# Nanobody substitutions against a DUF302 domain-containing protein

The target is a DUF302 domain-containing protein from the PVC group.

Target sequence: MLYVRESSNSFGQVCKKLHEAAAENKFGVLGVHDLKDKMQSKGVAFDHECRVFDVCNPGKAKTVLESDMSVSTALPCRISVYEEYGTVKVATLKPTDVLALFQRPDLEPVAREVEDAMVRMIDAACNA

Starting nanobody, numbered sequentially along the chain: QVQLQESGGGLVQSGGSLRLSCAASRNISDFHDMGWYRQAPGNQRELVASIFGNGGKLYVDSVKGRFTISRDIAENTVYLQMNSLNPEDTAVYYCKGGLMGKVEAENYWGKGTQVTVSS

Predicted structure:
Amino acid sequence: MLYVRESSNSFGQVCKKLHEAAAENKFGVLGVHDLKDKMQSKGVAFDHECRVFDVCNPGKAKTVLESDMSVSTALPCRISVYEEYGTVKVATLKPTDVLALFQRPDLEPVAREVEDAMVRMIDAACNA
Amino acid sequence: QVQLQESGGGLVQSGGSLRLSCAASRNISDFHDMGWYRQAPGNQRELVASIFGNGGKLYVDSVKGRFTISRDIAENTVYLQMNSLNPEDTAVYYCKGGLMGKVEAENYWGKGTQVTVSS
């Protein structure tokens, strides 16, 4: 279900590299959600770094949505960067597994293309 | 079609401040992100800060707490407030804007503005 990598890079460096890698793979970063900051600003105690990146390739998104608009419930793709037990991790739900929930096997090839790009982005962010 | 123009660079002493501006030829709310990159001689261009359509911000570790990215939609401009400058901040600073093209995300760059921090 998940693709997960650990990194020895700092949390900040992983986030920087992920943003740069998205651009190199022709994905736009539509938003970044700093969940630690957001919870703390509301008075909710939470001390773990967690930053969620919304990423999108417009051509792939168009292809999927023209076939089945209900897939919008799973878009944009999300990549989470977080600290867990003293390590920095980067994770995503595999697009091929997510799309399988919609019972659209005809969309598997486009989901695989997106997944391959997301794996490249995550690997680039996590590698030294 | 897309033009980004930086301004506000110059020479400043260590500990000083500068404010960079990036004026866009189109509505900055159209960009899914805008940001600042810098390049020192002999180095690769690197991210400094980004601001996203949802208002989220990203700073690299070396500038966090010293630099602030912001935007003014009415003035169609993105700013970088740089405080507590040190000689290691010396670089050409570039504005970058990200748009969703028809097929893929597209990135546009300004021409750059020089920032020089003397000791």

All structures and binding effects described here are predicted by computation, and none has been measured.

## 1. Positions 52 and 58

Asparagine in place of Phe52 and alanine in place of Leu58, both in CDR2, give lower predicted affinity than the parent, here the starting nanobody. Phe52 lies against target His19, Val29, Gly31 and Val32, while asparagine reaches only Leu30 and Gly31. Alanine gives up leucine's packing against target Cys15, His19 and Arg51, and binder Asn54 also loses its contacts. The lost hydrophobic packing probably outweighs new polar contacts to target Lys16 and Ala23.

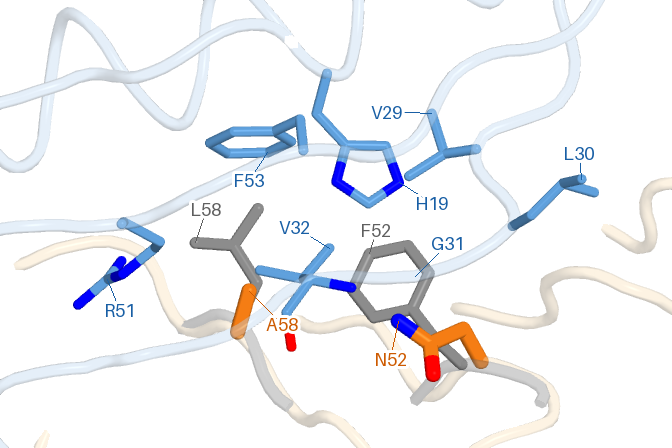
Asparagine in place of Phe52 and alanine in place of Leu58, with old side chains gray, new ones orange, and target residues, including His19, Val32 and Arg51, blue. Dashes in these pictures mark polar contacts in a single prediction; only those that persist from model to model count as bonds in the text.

## 2. Position 103

Tyrosine in place of Val103 in CDR3 leaves predicted affinity about the same. Either residue makes a backbone-to-backbone hydrogen bond with target Gly59, which may explain why a larger side chain adds nothing.

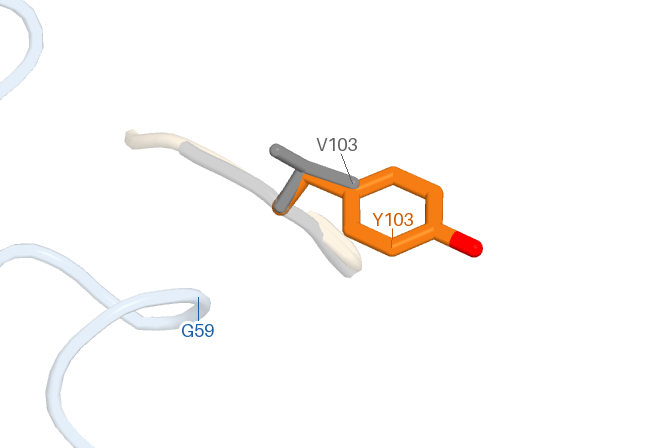
Tyrosine in place of Val103, beside target Gly59.

## 3. Positions 32 and 102

With tyrosine in place of His32 in CDR1 and glutamate in place of Lys102 in CDR3, the mutant is level with the parent by the score. Tyrosine keeps the packing against target Gly28 and Leu30 but trades a hydrogen bond to the Val29 backbone for simple contact. Binder Ser50 gains a hydrogen bond to target His19, and position 102 stays peripheral.

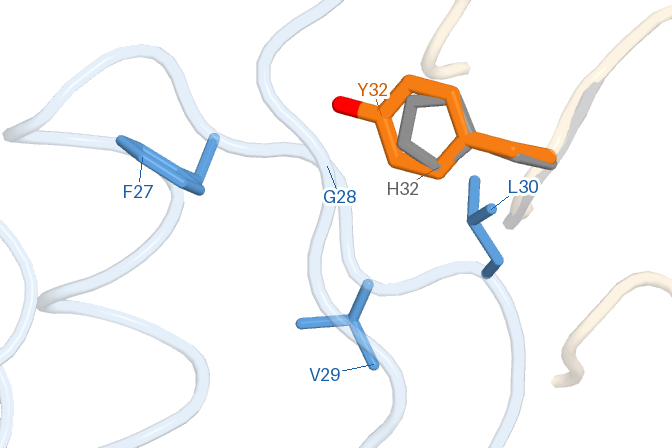
Tyrosine in place of His32, with target Phe27 through Leu30.

## 4. Position 101

Proline in place of Gly101 is predicted to diminish binding. Both residues only graze target Pro58, but further along CDR3, Ala105 loses its backbone hydrogen bond with target Lys26 and its packing against Phe27. Proline restricts backbone angles, so it may deny the loop a shape that glycine allows.

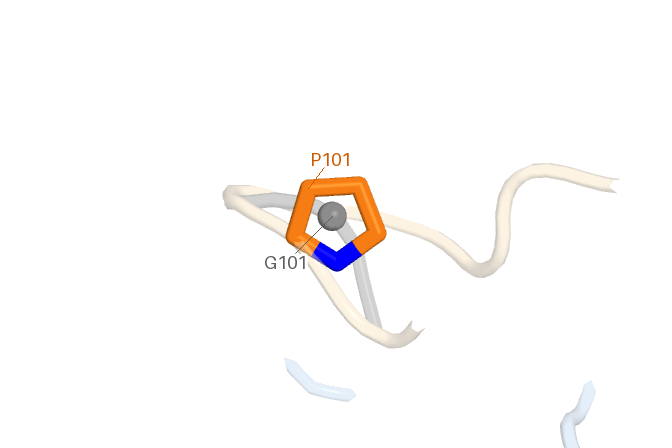
Proline in place of Gly101, with no target residue near enough to show.

## 5. Positions 58 and 101

Valine in place of both Leu58 and Gly101 makes a mutant far inferior by the score. No reliable bound arrangement emerges, so its contacts cannot be read. Valine could fall short of target Cys15, His19 and Arg51 at position 58 and stiffen CDR3 at 101, but the two effects cannot be separated.

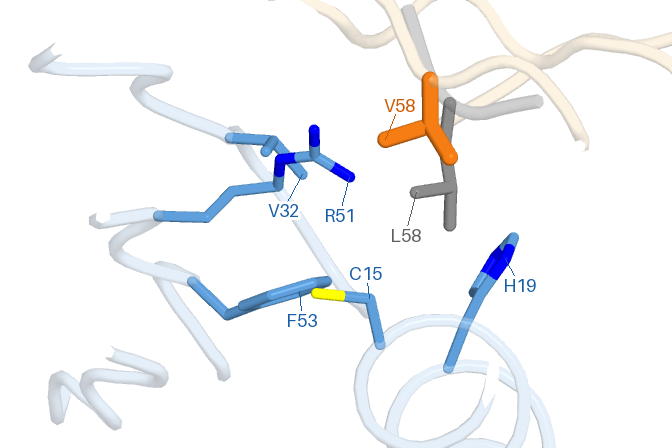
Valine in place of Leu58, with target Cys15, His19, Val32, Arg51 and Phe53.

## 6. Positions 52 and 54

Lysine in place of Phe52, together with valine in place of Asn54, is predicted to diminish binding sharply. This mutant also cannot be placed on the target with confidence. Lysine would bring a charge to the largely nonpolar patch around target Val29, Gly31 and Val32, and a valine side chain cannot reproduce asparagine's hydrogen bond to the Val32 backbone. Either could contribute.

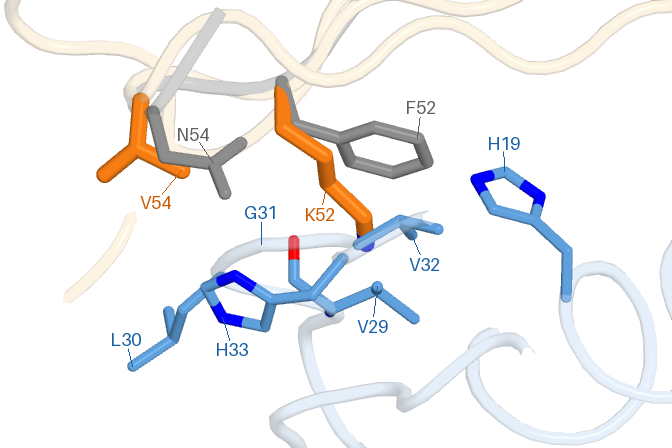
Lysine in place of Phe52 and valine in place of Asn54, overlaid on the parent's pose near target His19 and Val29 through His33.

## 7. Position 107

Aspartate in place of Asn107 makes no appreciable difference to predicted affinity. This CDR3 residue only brushes target Ala23 in either form, so the added charge apparently finds nothing to act on.

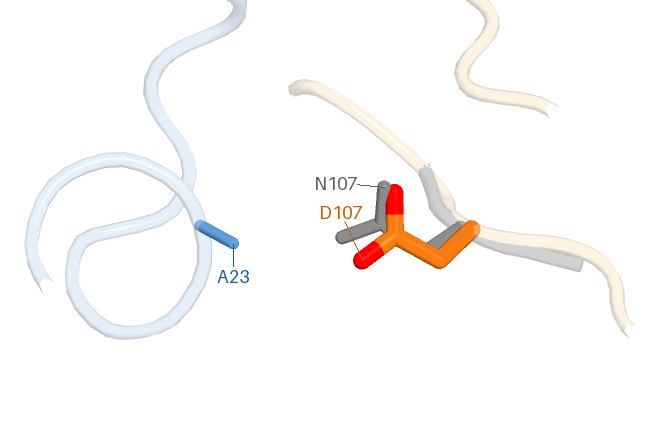
Aspartate in place of Asn107, near target Ala23.

## 8. Position 102

On its own, glutamate in place of Lys102 is comparable to the parent by the score. Both side chains make only glancing contact with target Pro58 and Gly59, consistent with a position that tolerates either charge.

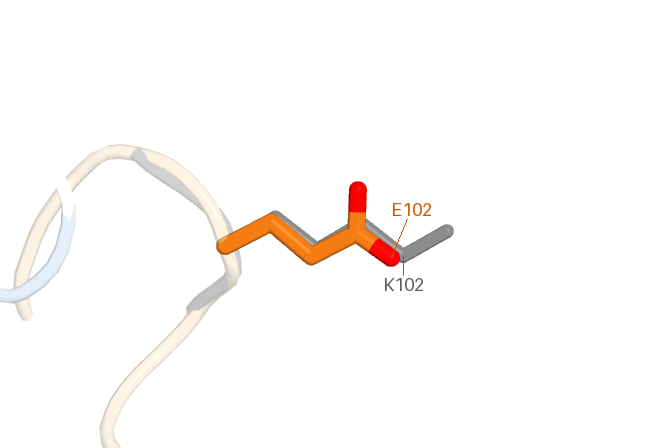
Glutamate in place of Lys102, with no target residue within drawing range.

## 9. Position 101

With histidine in place of Gly101, predicted affinity is lower. Contact with target Pro58 stays marginal, and binder Val103 gains packing against target Gly59. As with proline, however, binder Ala105 lets go of target Lys26 and Phe27. That two such different residues cause the same loss suggests the loop benefits from having no side chain here.

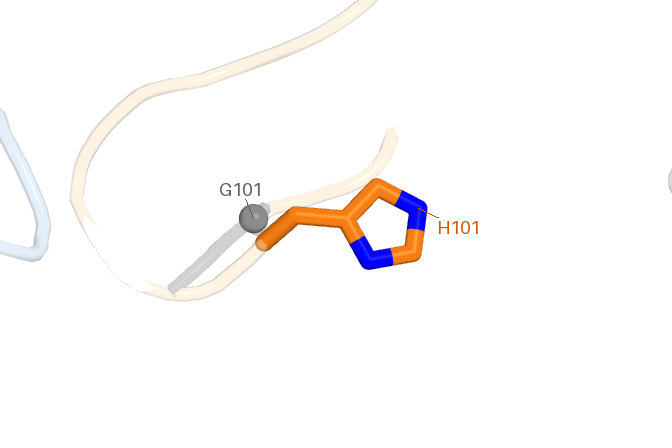
Histidine in place of Gly101, with no target residue close enough to appear.

## 10. Positions 54 and 105

Serine in place of Asn54 and glutamine in place of Ala105 are together predicted to diminish binding. The shorter serine loses CDR2's hydrogen bond to the target Val32 backbone and its own packing against Gly31. In CDR3, glutamine rests against target Gly28, giving up the Lys26 backbone bond and the Phe27 contact. A new salt bridge from binder Glu104 to target Lys26 does not appear to compensate, and either substitution could be responsible.

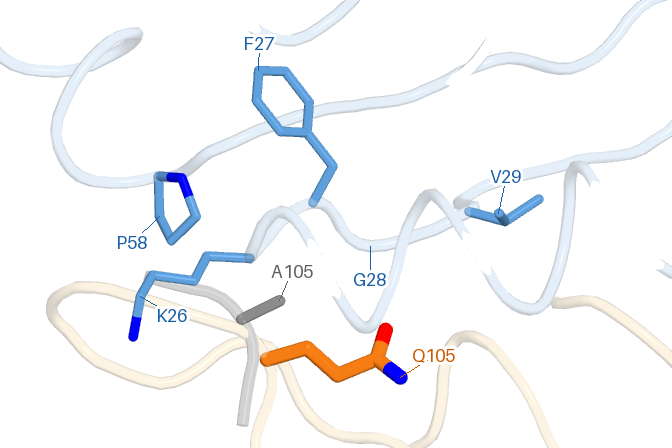
Glutamine in place of Ala105, with target Lys26 through Val29 and Pro58.

## 11. Positions 52 and 104

Tyrosine in place of Phe52 and glutamine in place of Glu104 are predicted to boost binding greatly, and both pass into the new parent. Tyrosine preserves the ring's packing against target His19, Val29, Gly31 and Val32 while adding a hydrogen bond to His19. Framework Tyr37 also bonds to that histidine as binder Asp33 releases it, and framework Glu46 forms a salt bridge with target Lys16.

In CDR3, glutamine lies against target Lys26 just as glutamate does. The contacts point toward tyrosine, whose hydroxyl suits a histidine beside a nonpolar patch, but neither substitution is tested alone, so the gain belongs to the pair.

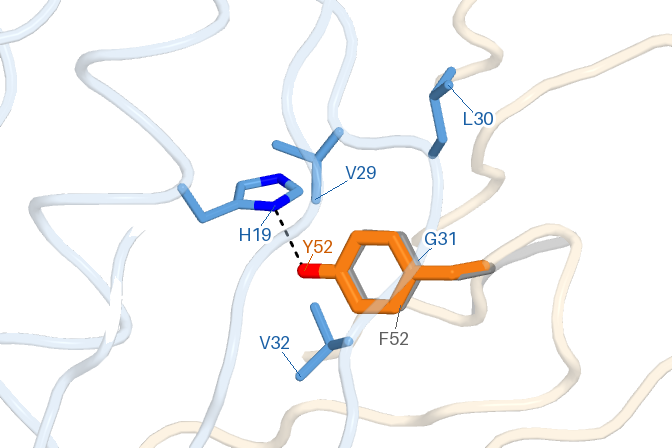
Tyrosine in place of Phe52, with target His19 and Val29 through Val32.

## 12. Positions 58 and 101

Alanine in place of Leu58 and serine in place of Gly101 give far lower predicted affinity than the new parent. The modelled complex is too uncertain to assign contacts. A plausible reading is that alanine removes packing against target Cys15, His19 and Arg51 while serine disturbs the shape of CDR3.

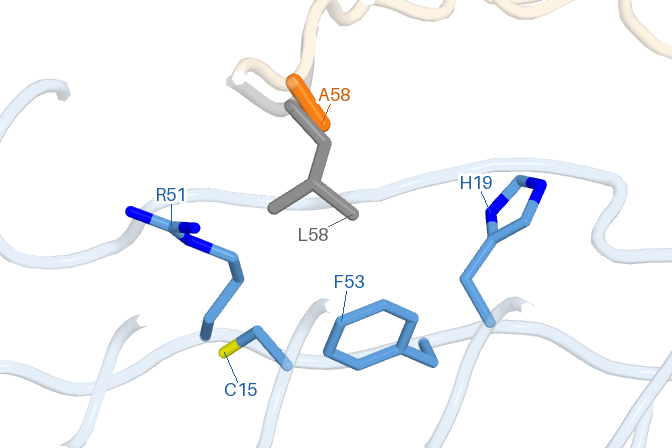
Alanine in place of Leu58, with target Cys15, His19, Arg51 and Phe53.

## 13. Position 32

Tyrosine in place of His32, now alone, leaves predicted binding essentially unchanged. The new ring still covers target Gly28 and Leu30, but the hydrogen bond to the Val29 backbone disappears. That bond seems to matter little.

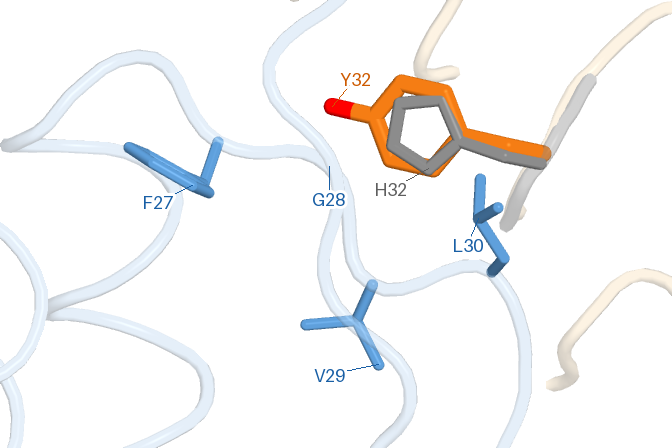
Tyrosine in place of His32, alongside target Phe27 through Leu30.

## 14. Position 103

Tyrosine in place of Val103 is on a par with the current parent by the score. The main-chain hydrogen bond with target Gly59 persists, again suggesting that this position works through its backbone.

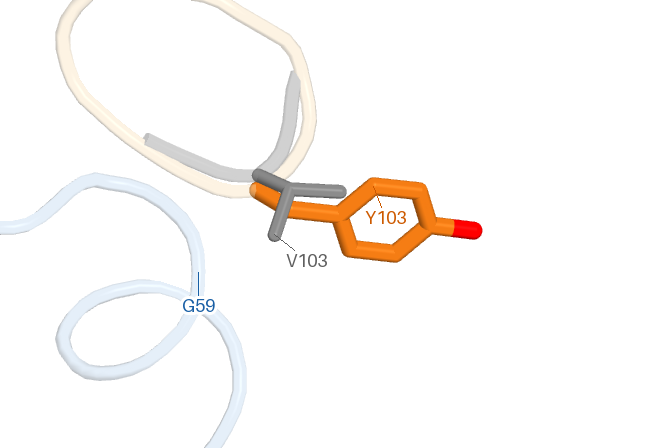
Tyrosine in place of Val103, next to target Gly59.

## 15. Positions 100 and 101

The CDR3 mutant with tryptophan in place of Met100 and proline in place of Gly101 is far inferior by the score. Tryptophan meets target Leu30, Cys56 and Pro58 as methionine does, and proline hardly reaches Pro58. Binder Gly53 gains a backbone bond with target Leu30, but the framework loses ground: Glu46 parts from target Lys16, and Leu47 loses its hydrogen bond and packing with target Glu20. A bulkier, stiffer loop may shift the whole nanobody. Since proline alone is already unfavorable, tryptophan's share is unknown.

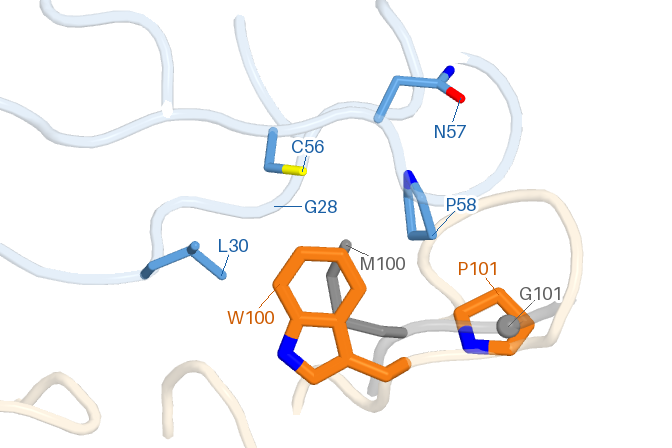
Tryptophan in place of Met100 and proline in place of Gly101, with target Gly28, Leu30 and Cys56 through Pro58.

## 16. Positions 53 and 58

With serine in place of Gly53 and isoleucine in place of Leu58, both in CDR2, predicted affinity is lower. Serine adds a hydrogen bond to the target Leu30 backbone, while isoleucine keeps target His19 but loses Cys15 and Arg51. Leucine's shape may matter as well as its hydrophobicity, although a cost from replacing glycine cannot be excluded.

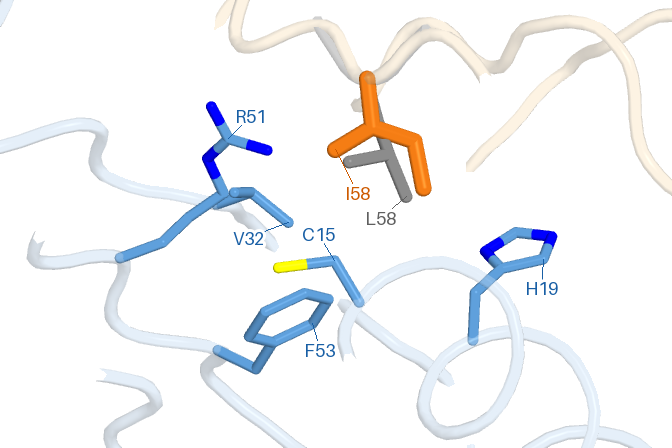
Isoleucine in place of Leu58, with target Cys15, His19, Val32, Arg51 and Phe53.

## 17. Position 32

Asparagine in place of His32 is predicted neither to boost nor to diminish binding appreciably. The smaller residue retains target Leu30 but loses Gly28 and the Val29 backbone bond, and framework Asp61 loses contact with target Gly12. These contacts appear dispensable.

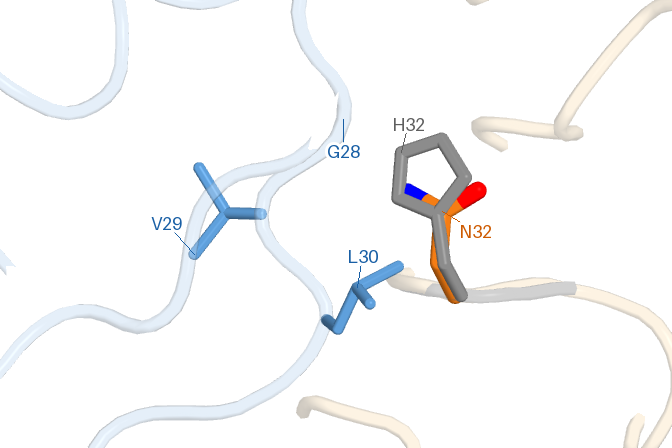
Asparagine in place of His32, with target Gly28, Val29 and Leu30.

## 18. Position 56

Serine in place of Gly56 gives higher predicted affinity and is kept. Where glycine scarcely reaches target Val32, serine hydrogen-bonds to its backbone. Its CDR2 neighbor Asn54 gives up its own bond to that backbone and its packing against target Gly31, while binder Tyr52 gains contact with target Leu30. The bond thus changes hands, and the benefit may come from better geometry or a better seated tyrosine.

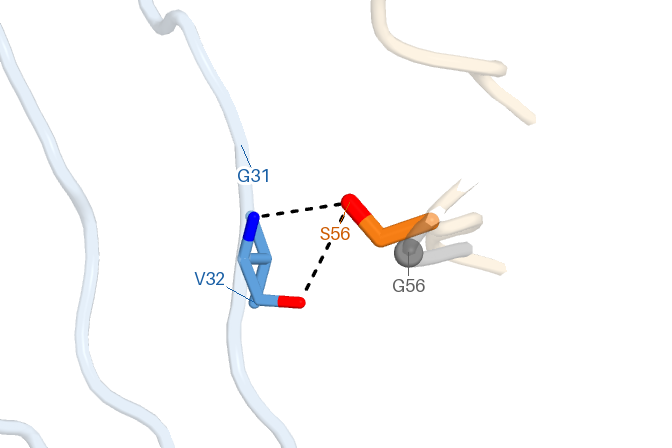
Serine in place of Gly56, with target Gly31 and Val32.

## The resulting design

The best design carries tyrosine in place of Phe52, serine in place of Gly56 and glutamine in place of Glu104. Its predicted affinity is far higher than the starting nanobody's, and its interface is modelled with confidence.

Final sequence: QVQLQESGGGLVQSGGSLRLSCAASRNISDFHDMGWYRQAPGNQRELVASIYGNGSKLYVDSVKGRFTISRDIAENTVYLQMNSLNPEDTAVYYCKGGLMGKVQAENYWGKGTQVTVSS

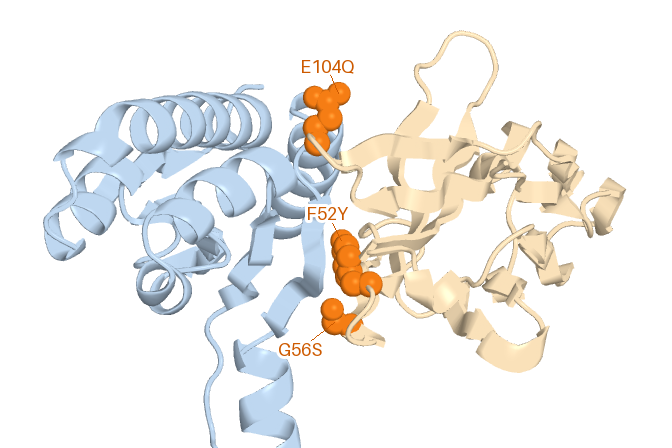
The whole final complex, with the target pale blue, the binder pale orange and the substituted side chains as orange spheres.

## What the target wants from a binder

The predictions favor a binder that surrounds target His19 and covers the strand from Gly28 to Val32. In CDR2, that means an aromatic ring at 52, preferably tyrosine as tested alongside Gln104, and leucine at 58 against target Cys15, His19, Arg51 and Phe53. They also favor a small polar side chain that bonds to the target Val32 backbone, best supplied by Ser56. The framework contributes too, with Tyr37 bonding to target His19, Glu46 pairing with target Lys16 and Leu47 meeting target Glu20, though none of these is varied.

In CDR3, the favored arrangement keeps Met100 against target Leu30, Cys56 and Pro58, glycine at 101, and backbone bonds from binder positions 103 and 105 to target Gly59 and Lys26. The substitutions tried at binder positions 32, 102, 103 and 107 make little predicted difference.

The clearest change to avoid is replacing binder Gly101, which lowers predicted affinity even alone. Mutants that replace Leu58, remove the ring at 52, enlarge Met100, or alter Asn54 or Ala105 are also inferior by the score, but those warnings rest on paired substitutions.